The target is the chromosomal replication initiator DnaA C-terminal domain-containing protein from a Desulfobacteraceae bacterium.

Target sequence: MERRYQLEAMGYDFNTIVERISRIFKIAVKYILSPGKQPERVTARSVLAYWAVRELGISGTNIGKRLRISQSAVSRAVQRGEQLVSEHRLFLYDTRNA

Starting binder sequence: SEEARRRERVLGEVRRVTSNADAFARTPGPLERARALLSELLAVGDERFRGAGDSDDVRRDETRIAKAFAALLLLVRRLEASQ

Structure prediction before any mutation:
Amino acid sequence: MERRYQLEAMGYDFNTIVERISRIFKIAVKYILSPGKQPERVTARSVLAYWAVRELGISGTNIGKRLRISQSAVSRAVQRGEQLVSEHRLFLYDTRNA
Amino acid sequence: SEEARRRERVLGEVRRVTSNADAFARTPGPLERARALLSELLAVGDERFRGAGDSDDVRRDETRIAKAFAALLLLVRRLEASQ
Repeated sequence: MERRYQLEAMGYDFNTIVERISRIFKIAVKYILSPGKQPERVTARSVLAYWAVRELGISGTNIGKRLRISQSAVSRAVQRGEQLVSEHRLFLYDTRNA
Repeated sequence: SEEARRRERVLGEVRRVTSNADAFARTPGPLERARALLSELLAVGDERFRGAGDSDDVRRDETRIAKAFAALLLLVRRLEASQ
């Protein structure tokens, strides 16, 4: 069963991911989406890029446009996000509470 | 440089604290000290990337600092929940 189709059927999209990350890290959505190298922004955008690309199948080009970063920066963010999600066991949606 | 020495000292302390989170949580005033360390880490990041370009060294430090931030922030939230 393809996870991205399951997530799409449940109504997950780029905006729900951003809102989830905003709650996890207590960072305003507007701040996450704007450029900058502050640690909280880099961390939040890394998890965002990972979930958007790998879970929802959004293209790296699309994510680069949305986050105003290069495709190479998106690739690095995806790798970083994968490590963060794995190491800290972050979940895209809160199945334990639903 | 002094900036680099401070950065490595702060990153080392974050690693030590987050790798030993249970022991750290049993020390006096863990939440206050974790929050102070988090403030130090944010300052290290702001200093490191002010006016920085896009070099391999910058990218490496970006990743190191982001990982340290995630680990420490999640520890702070765990400590907050245990009050």

All structures and binding effects described here are computed predictions, not measurements.

## Mutant 1: positions 46, 65 and 73

The first mutant is p.Asp46Asn/p.Ile65Gln/p.Leu73Ala. Asp46, in the binder's third helix, grazes target Gln38. In its fourth helix, Ile65 rests on target Pro39 and Leu73 on target Phe25.

With these substitutions, the predicted association improves, and this becomes the best design so far. Asn46 hydrogen-bonds to Gln38, Gln65 stays on Pro39, and Ala73 nearly loses Phe25, which binder Phe69 now reaches. Binder Glu62 loses its salt bridge to target Arg80. With so much moving, no one substitution can take the credit.

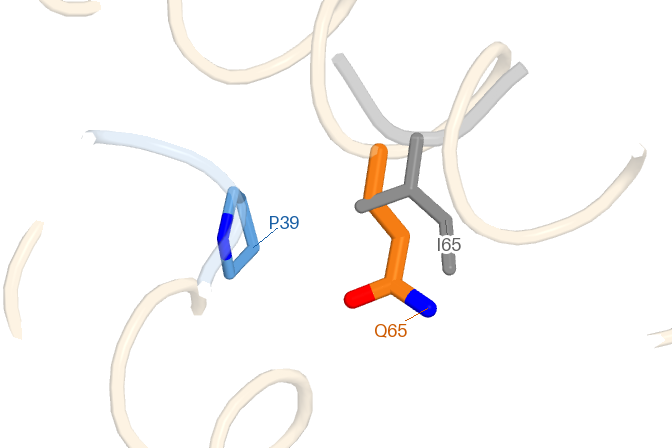
Position 65 in p.Ile65Gln beside target Pro39, with the old side chain gray, the new one orange and the target residue blue. These views use one predicted model apiece and draw its polar contacts as dashes; only those that persist from model to model count as bonds in the text.

## Mutant 2: positions 63, 67 and 77

Next comes p.Thr63Glu/p.Lys67Gln/p.Arg77Tyr, all in the fourth helix. Thr63 hydrogen-bonds to target Arg80 and Lys67 to target Gln83, while Arg77 lies against target Lys26 despite their like charges.

This mutant is predicted to bind far worse and is dropped. It has no reliable modelled placement on the target. Disturbing two hydrogen bonds at once may be costly, but the cause cannot be isolated.

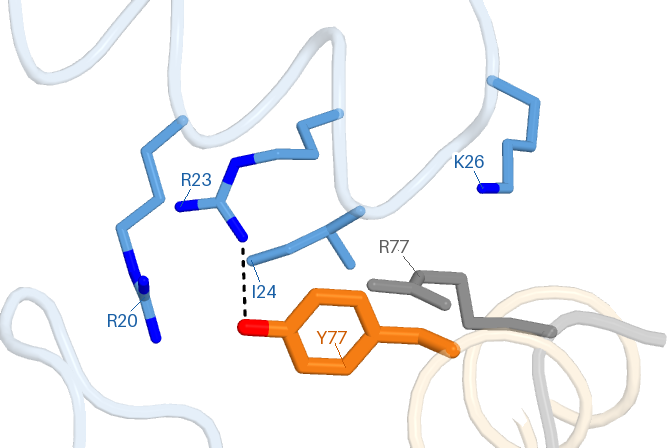
The p.Arg77Tyr substitution with target Arg20, Arg23, Ile24 and Lys26.

## Mutant 3: position 69

In p.Phe69Ala, the binder gives up a ring that contacts target Phe25, Ile27, Pro39, Glu40 and Thr43.

The result is a far weaker predicted hit than the best design so far, and Phe69 stays. No convincing complex forms in the model. A methyl group cannot cover the surface that a ring does, so this single substitution suggests that position 69 anchors the interface.

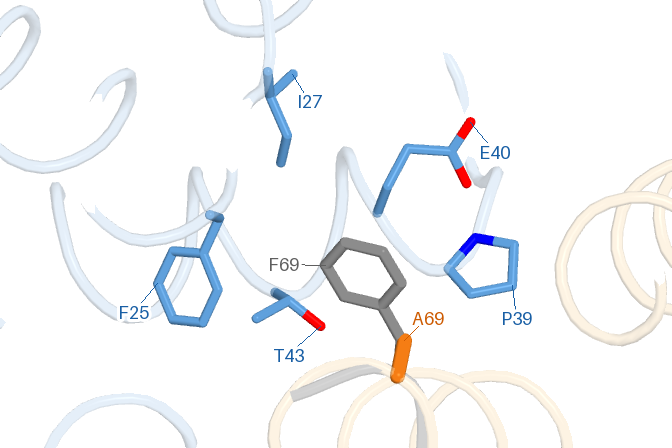
The p.Phe69Ala mutant laid onto the earlier pose, with target Phe25, Ile27, Pro39, Glu40 and Thr43.

## Mutant 4: position 65

The substitution p.Gln65Leu replaces the binder's polar side chain on target Pro39.

Here the modelled association improves, and Leu65 is carried forward. It touches the same proline, so the gain probably lies in the quality of the contact. Proline's ring offers a hydrocarbon surface, which suits leucine better than an amide that needs hydrogen-bond partners.

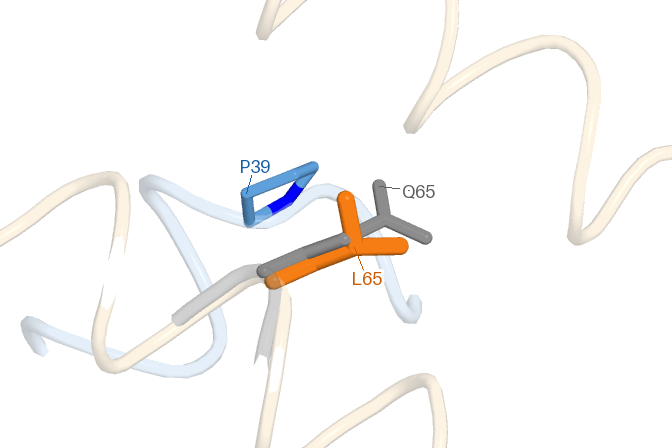
The p.Gln65Leu substitution beside target Pro39.

## Mutant 5: positions 67, 69 and 71

Consider p.Lys67Met/p.Phe69His/p.Ala71Asn. Binder Lys67 hydrogen-bonds to target Gln83, Phe69 covers the patch around target Phe25 and Pro39, and Ala71 skims target His88.

This mutant is expected to bind far worse and is set aside. The binder shifts: Met67 meets target Leu84 and His88, His69 leaves the patch for target Ile24, and Asn71 brushes target His88 and Arg89. A smaller, more polar ring may be a poor anchor, though the lost lysine hydrogen bond could matter too.

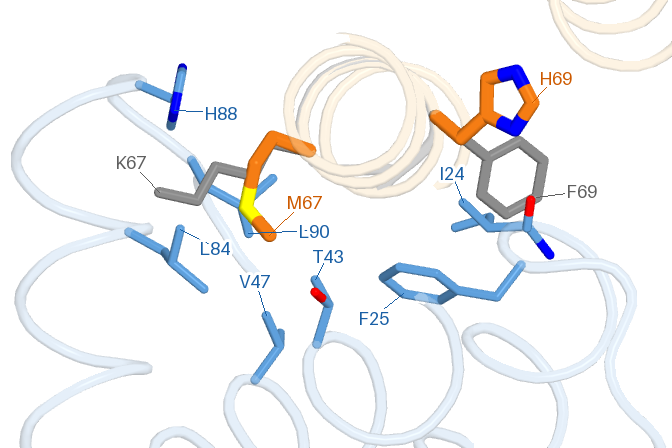
The p.Phe69His and p.Lys67Met substitutions, with the old binder laid onto the new pose, near target Ile24, Phe25, Leu84 and His88.

## Mutant 6: positions 59, 66 and 70

In p.Arg59Thr/p.Ala66Leu/p.Ala70Arg, binder Arg59 starts against the like-charged target Arg76. Ala66 sits on target Val42, with a backbone hydrogen bond to Thr43. Ala70 lightly touches target Phe25, Thr43, Leu84 and His88.

The prediction is a far weaker hit, with no dependable pose, and the mutant is discarded. Both alanines face the target closely, so larger side chains plausibly hold the helix away from it.

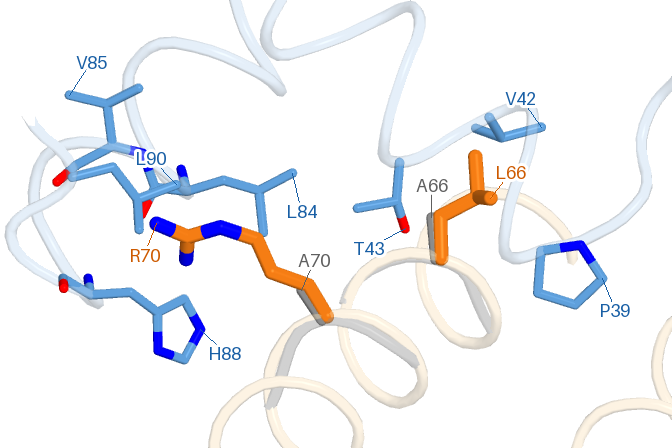
The p.Ala66Leu and p.Ala70Arg substitutions laid onto the earlier pose, near target Val42, Thr43, Leu84 and His88.

## Mutant 7: positions 71 and 80

The pair p.Ala71Val/p.Glu80Asp alters two marginal contacts, binder Ala71 with target His88 and binder Glu80 with target Lys26.

With this pair, the predicted association deteriorates sharply, and neither is kept. Val71 packs against His88, Asp80 still only grazes Lys26, and binder Arg77 leaves that lysine. These contacts hardly explain so large a loss, although both new residues are poorer helix formers than the old.

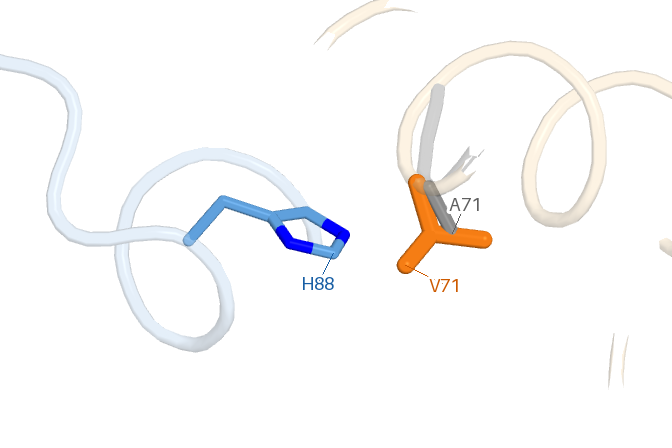
The p.Ala71Val substitution beside target His88.

## Mutant 8: positions 63 and 69

Now take p.Thr63Asp/p.Phe69Trp. Binder Thr63 hydrogen-bonds to target Arg80, and Phe69 lies across target Phe25, Ile27, Pro39, Glu40 and Thr43.

This mutant is predicted to bind better and becomes the best design so far. Asp63 forms a salt bridge with Arg80, while Trp69 keeps the ring's partners. Charge pairing and a broader aromatic surface could each help, but their shares are unknown.

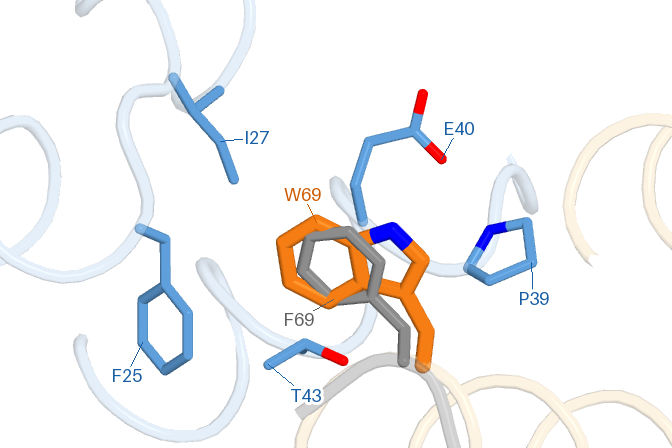
The p.Phe69Trp substitution among target Phe25, Ile27, Pro39, Glu40 and Thr43.

## Mutant 9: positions 59, 73 and 76

In p.Arg59Leu/p.Ala73Leu/p.Val76Ile, only binder Arg59 has a steady partner beforehand, target Arg76.

The model gives a hit comparable to the best design so far, which stays in place. Leu59 touches Arg76 without charge repulsion, Leu73 reaches target Phe25, and binder Ile76 makes no lasting contact. Binder Asp54 gains a salt bridge to target Lys37, and binder Arg77 hydrogen-bonds to the target backbone at Arg23 and Ile24. Extra contacts evidently need not improve a design.

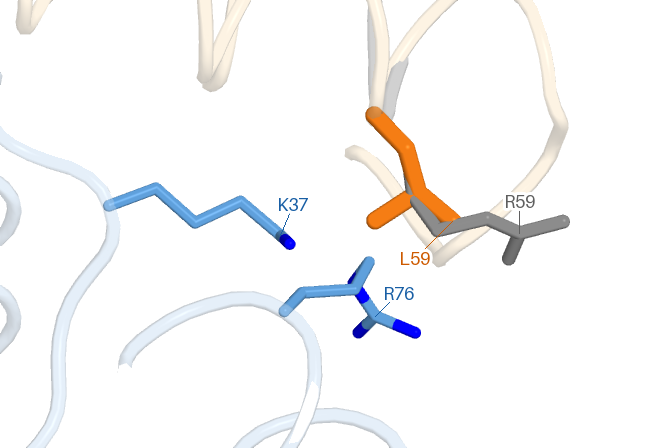
The p.Arg59Leu substitution with target Lys37 and Arg76.

## Mutant 10: position 59

Alone, p.Arg59Leu removes the binder's positive charge next to target Arg76.

The predicted association holds, and the substitution is not adopted. Leu59 keeps the packing, and the bridge from binder Asp54 to target Lys37 reappears. Perhaps water screens the two arginines well enough that there is little repulsion to relieve.

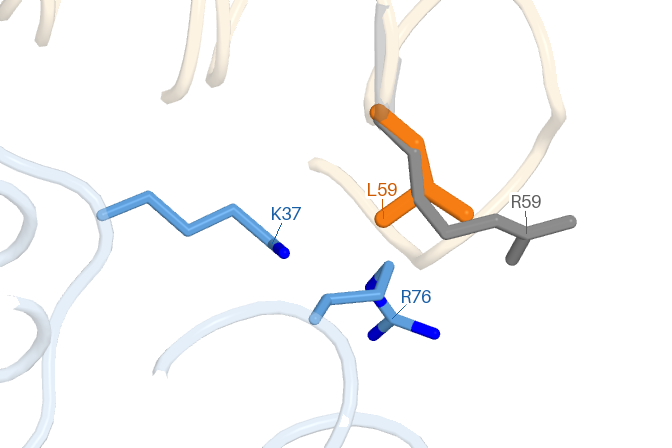
Position 59 in the single mutant p.Arg59Leu, near target Lys37 and Arg76.

## Mutant 11: positions 65 and 71

The mutant p.Leu65Trp/p.Ala71Tyr puts large rings where binder Leu65 rests on target Pro39 and Ala71 skims target His88.

It is expected to bind far worse and is rejected. The model cannot place it with confidence. Crowding at either site is a plausible reason, so the room for tryptophan at 69 may not extend to nearby positions.

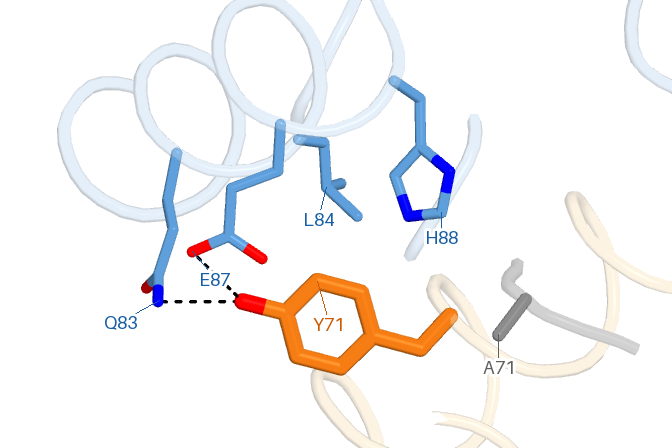
The p.Ala71Tyr substitution with target Gln83, Leu84, Glu87 and His88.

## Mutant 12: positions 59 and 73

In p.Arg59Leu/p.Ala73Leu, binder Arg59 again starts against target Arg76, and Ala73 has no steady partner.

This is a comparable predicted hit, so the best design so far stands. Leu59 lies on Arg76, Leu73 meets target Phe25, and binder Asp54 pairs with target Lys37. Since p.Arg59Leu alone is neutral, Leu73 seems to add little, perhaps because binder Trp69 and Leu74 already cover Phe25.

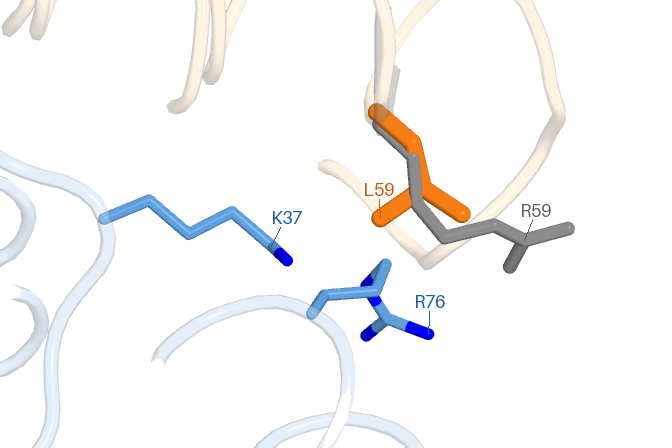
The p.Arg59Leu substitution of this double mutant, with target Lys37 and Arg76.

## Mutant 13: positions 62 and 67

The pair p.Glu62Asp/p.Lys67Gln shortens binder Glu62, which lies on target Val42, and Lys67, which hydrogen-bonds to target Gln83.

The modelled association deteriorates greatly, and both are dropped. Asp62 only brushes Val42, while Gln67 trades Gln83 for packing on target Leu84 and a hydrogen bond to target His88. Reach may matter at either position. Every mutant lacking Lys67 has fared badly, though always with other substitutions present.

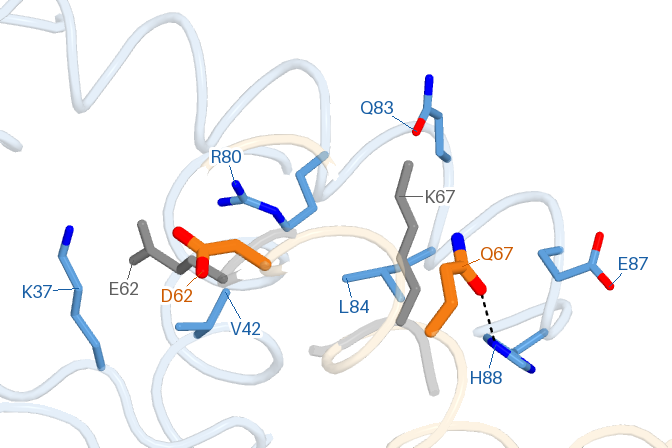
The p.Lys67Gln and p.Glu62Asp substitutions near target Val42, Gln83, Leu84 and His88.

## Mutant 14: position 35

The substitution p.Arg35Gln falls in the binder's third helix, where Arg35 has no steady target contact.

This mutant is predicted to bind about the same and is not retained. Gln35 finds no partner either, as expected for a position away from the interface.

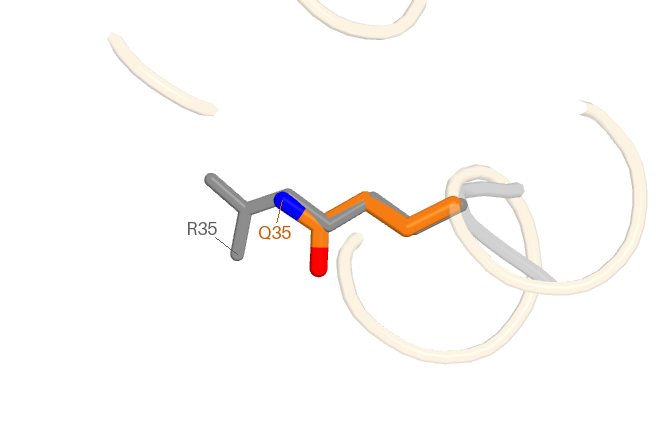
The p.Arg35Gln substitution, with no target residue close enough to be drawn.

## Mutant 15: position 80

Next is p.Glu80Ile. In the best design so far, binder Glu80 forms a salt bridge with target Lys26.

The model gives a far weaker hit with no trustworthy pose, so Glu80 stays. Isoleucine cannot pair with lysine, and the glutamate may also offset binder Arg77's positive charge nearby. Charge may not be everything, since aspartate here also belongs to a much poorer mutant.

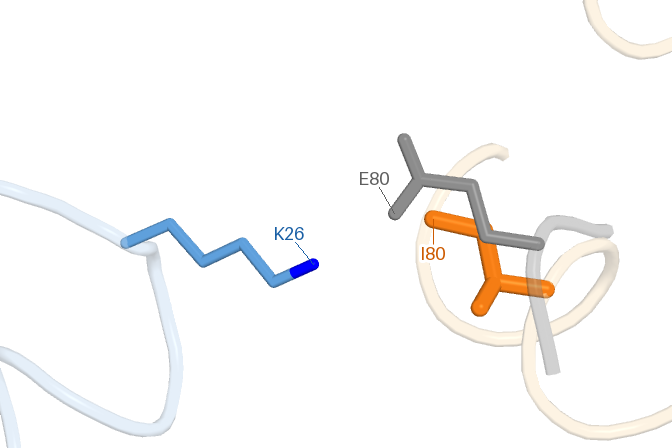
The p.Glu80Ile mutant laid onto the earlier pose, beside target Lys26.

## Mutant 16: positions 46, 66 and 74

The mutant p.Asn46Gln/p.Ala66Val/p.Leu74Trp enlarges three binder residues. Asn46 now just grazes target Gln38, Ala66 sits against target Val42 and Thr43, and Leu74 nestles among target Phe25, His88 and Leu90.

The predicted association deteriorates severely, and nothing is carried forward. No reliable pose emerges. As in mutant 6, bulk at 66 is a suspect, but Trp74 could equally overfill its site.

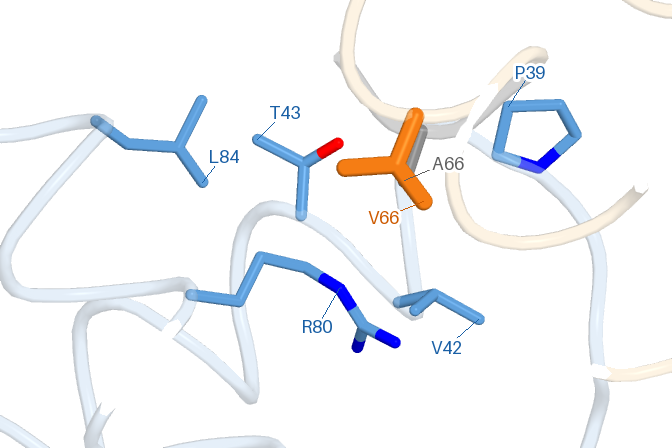
The p.Ala66Val substitution with target Pro39, Val42, Thr43, Arg80 and Leu84.

## Mutant 17: positions 25 and 70

In p.Ala25Leu/p.Ala70Leu, Ala25 of the binder's second helix has no steady target contact, while Ala70 lightly touches target Thr43, Leu84 and His88.

This mutant is predicted to bind worse and is not kept. Binder Leu25 stays clear of the target. Leu70 packs against its three neighbors and target Phe25, but binder Leu74 loses Phe25. The added bulk may displace useful packing, though an effect of Leu25 on the binder's fold cannot be excluded.

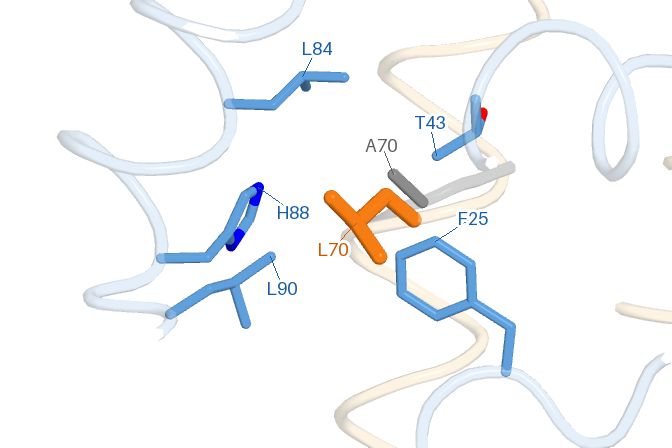
The p.Ala70Leu substitution among target Phe25, Thr43, Leu84, His88 and Leu90.

## The best design and what the target favors

The overall best is mutant 8, which differs from the start by p.Asp46Asn/p.Thr63Asp/p.Ile65Leu/p.Phe69Trp/p.Leu73Ala. It has a confidently modelled interface and is predicted to bind far better than the starting design.

Final sequence: SEEARRRERVLGEVRRVTSNADAFARTPGPLERARALLSELLAVGNERFRGAGDSDDVRRDEDRLAKAWAALALLVRRLEASQ

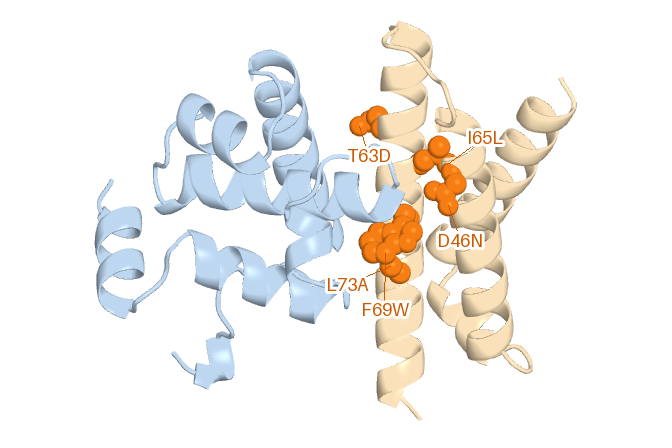
The final complex, with the target pale blue, the binder pale orange and the side chains that differ from the start as orange spheres.

The predictions favor an interface carried by the binder's fourth helix, with a large aromatic residue at 69 over target Phe25, Ile27, Pro39, Glu40 and Thr43. Leucine suits position 65, on target Pro39, and the best design keeps another at 74, by target Phe25, His88 and Leu90. Around this core, the favored binder residues are Glu80 for target Lys26 and, on less direct evidence, Asp63 for target Arg80, Lys67 for target Gln83 and Glu62 against target Val42.

Binder positions 35, 59 and 73 tolerate the substitutions tested in the best design, without predicted gain. The clearest things to avoid are stripping away the ring at 69 and putting a hydrophobic residue in place of Glu80. The predictions also favor keeping alanine at 66, 70 and 71, since every mutant that enlarges one of them fares worse, although none does so in isolation.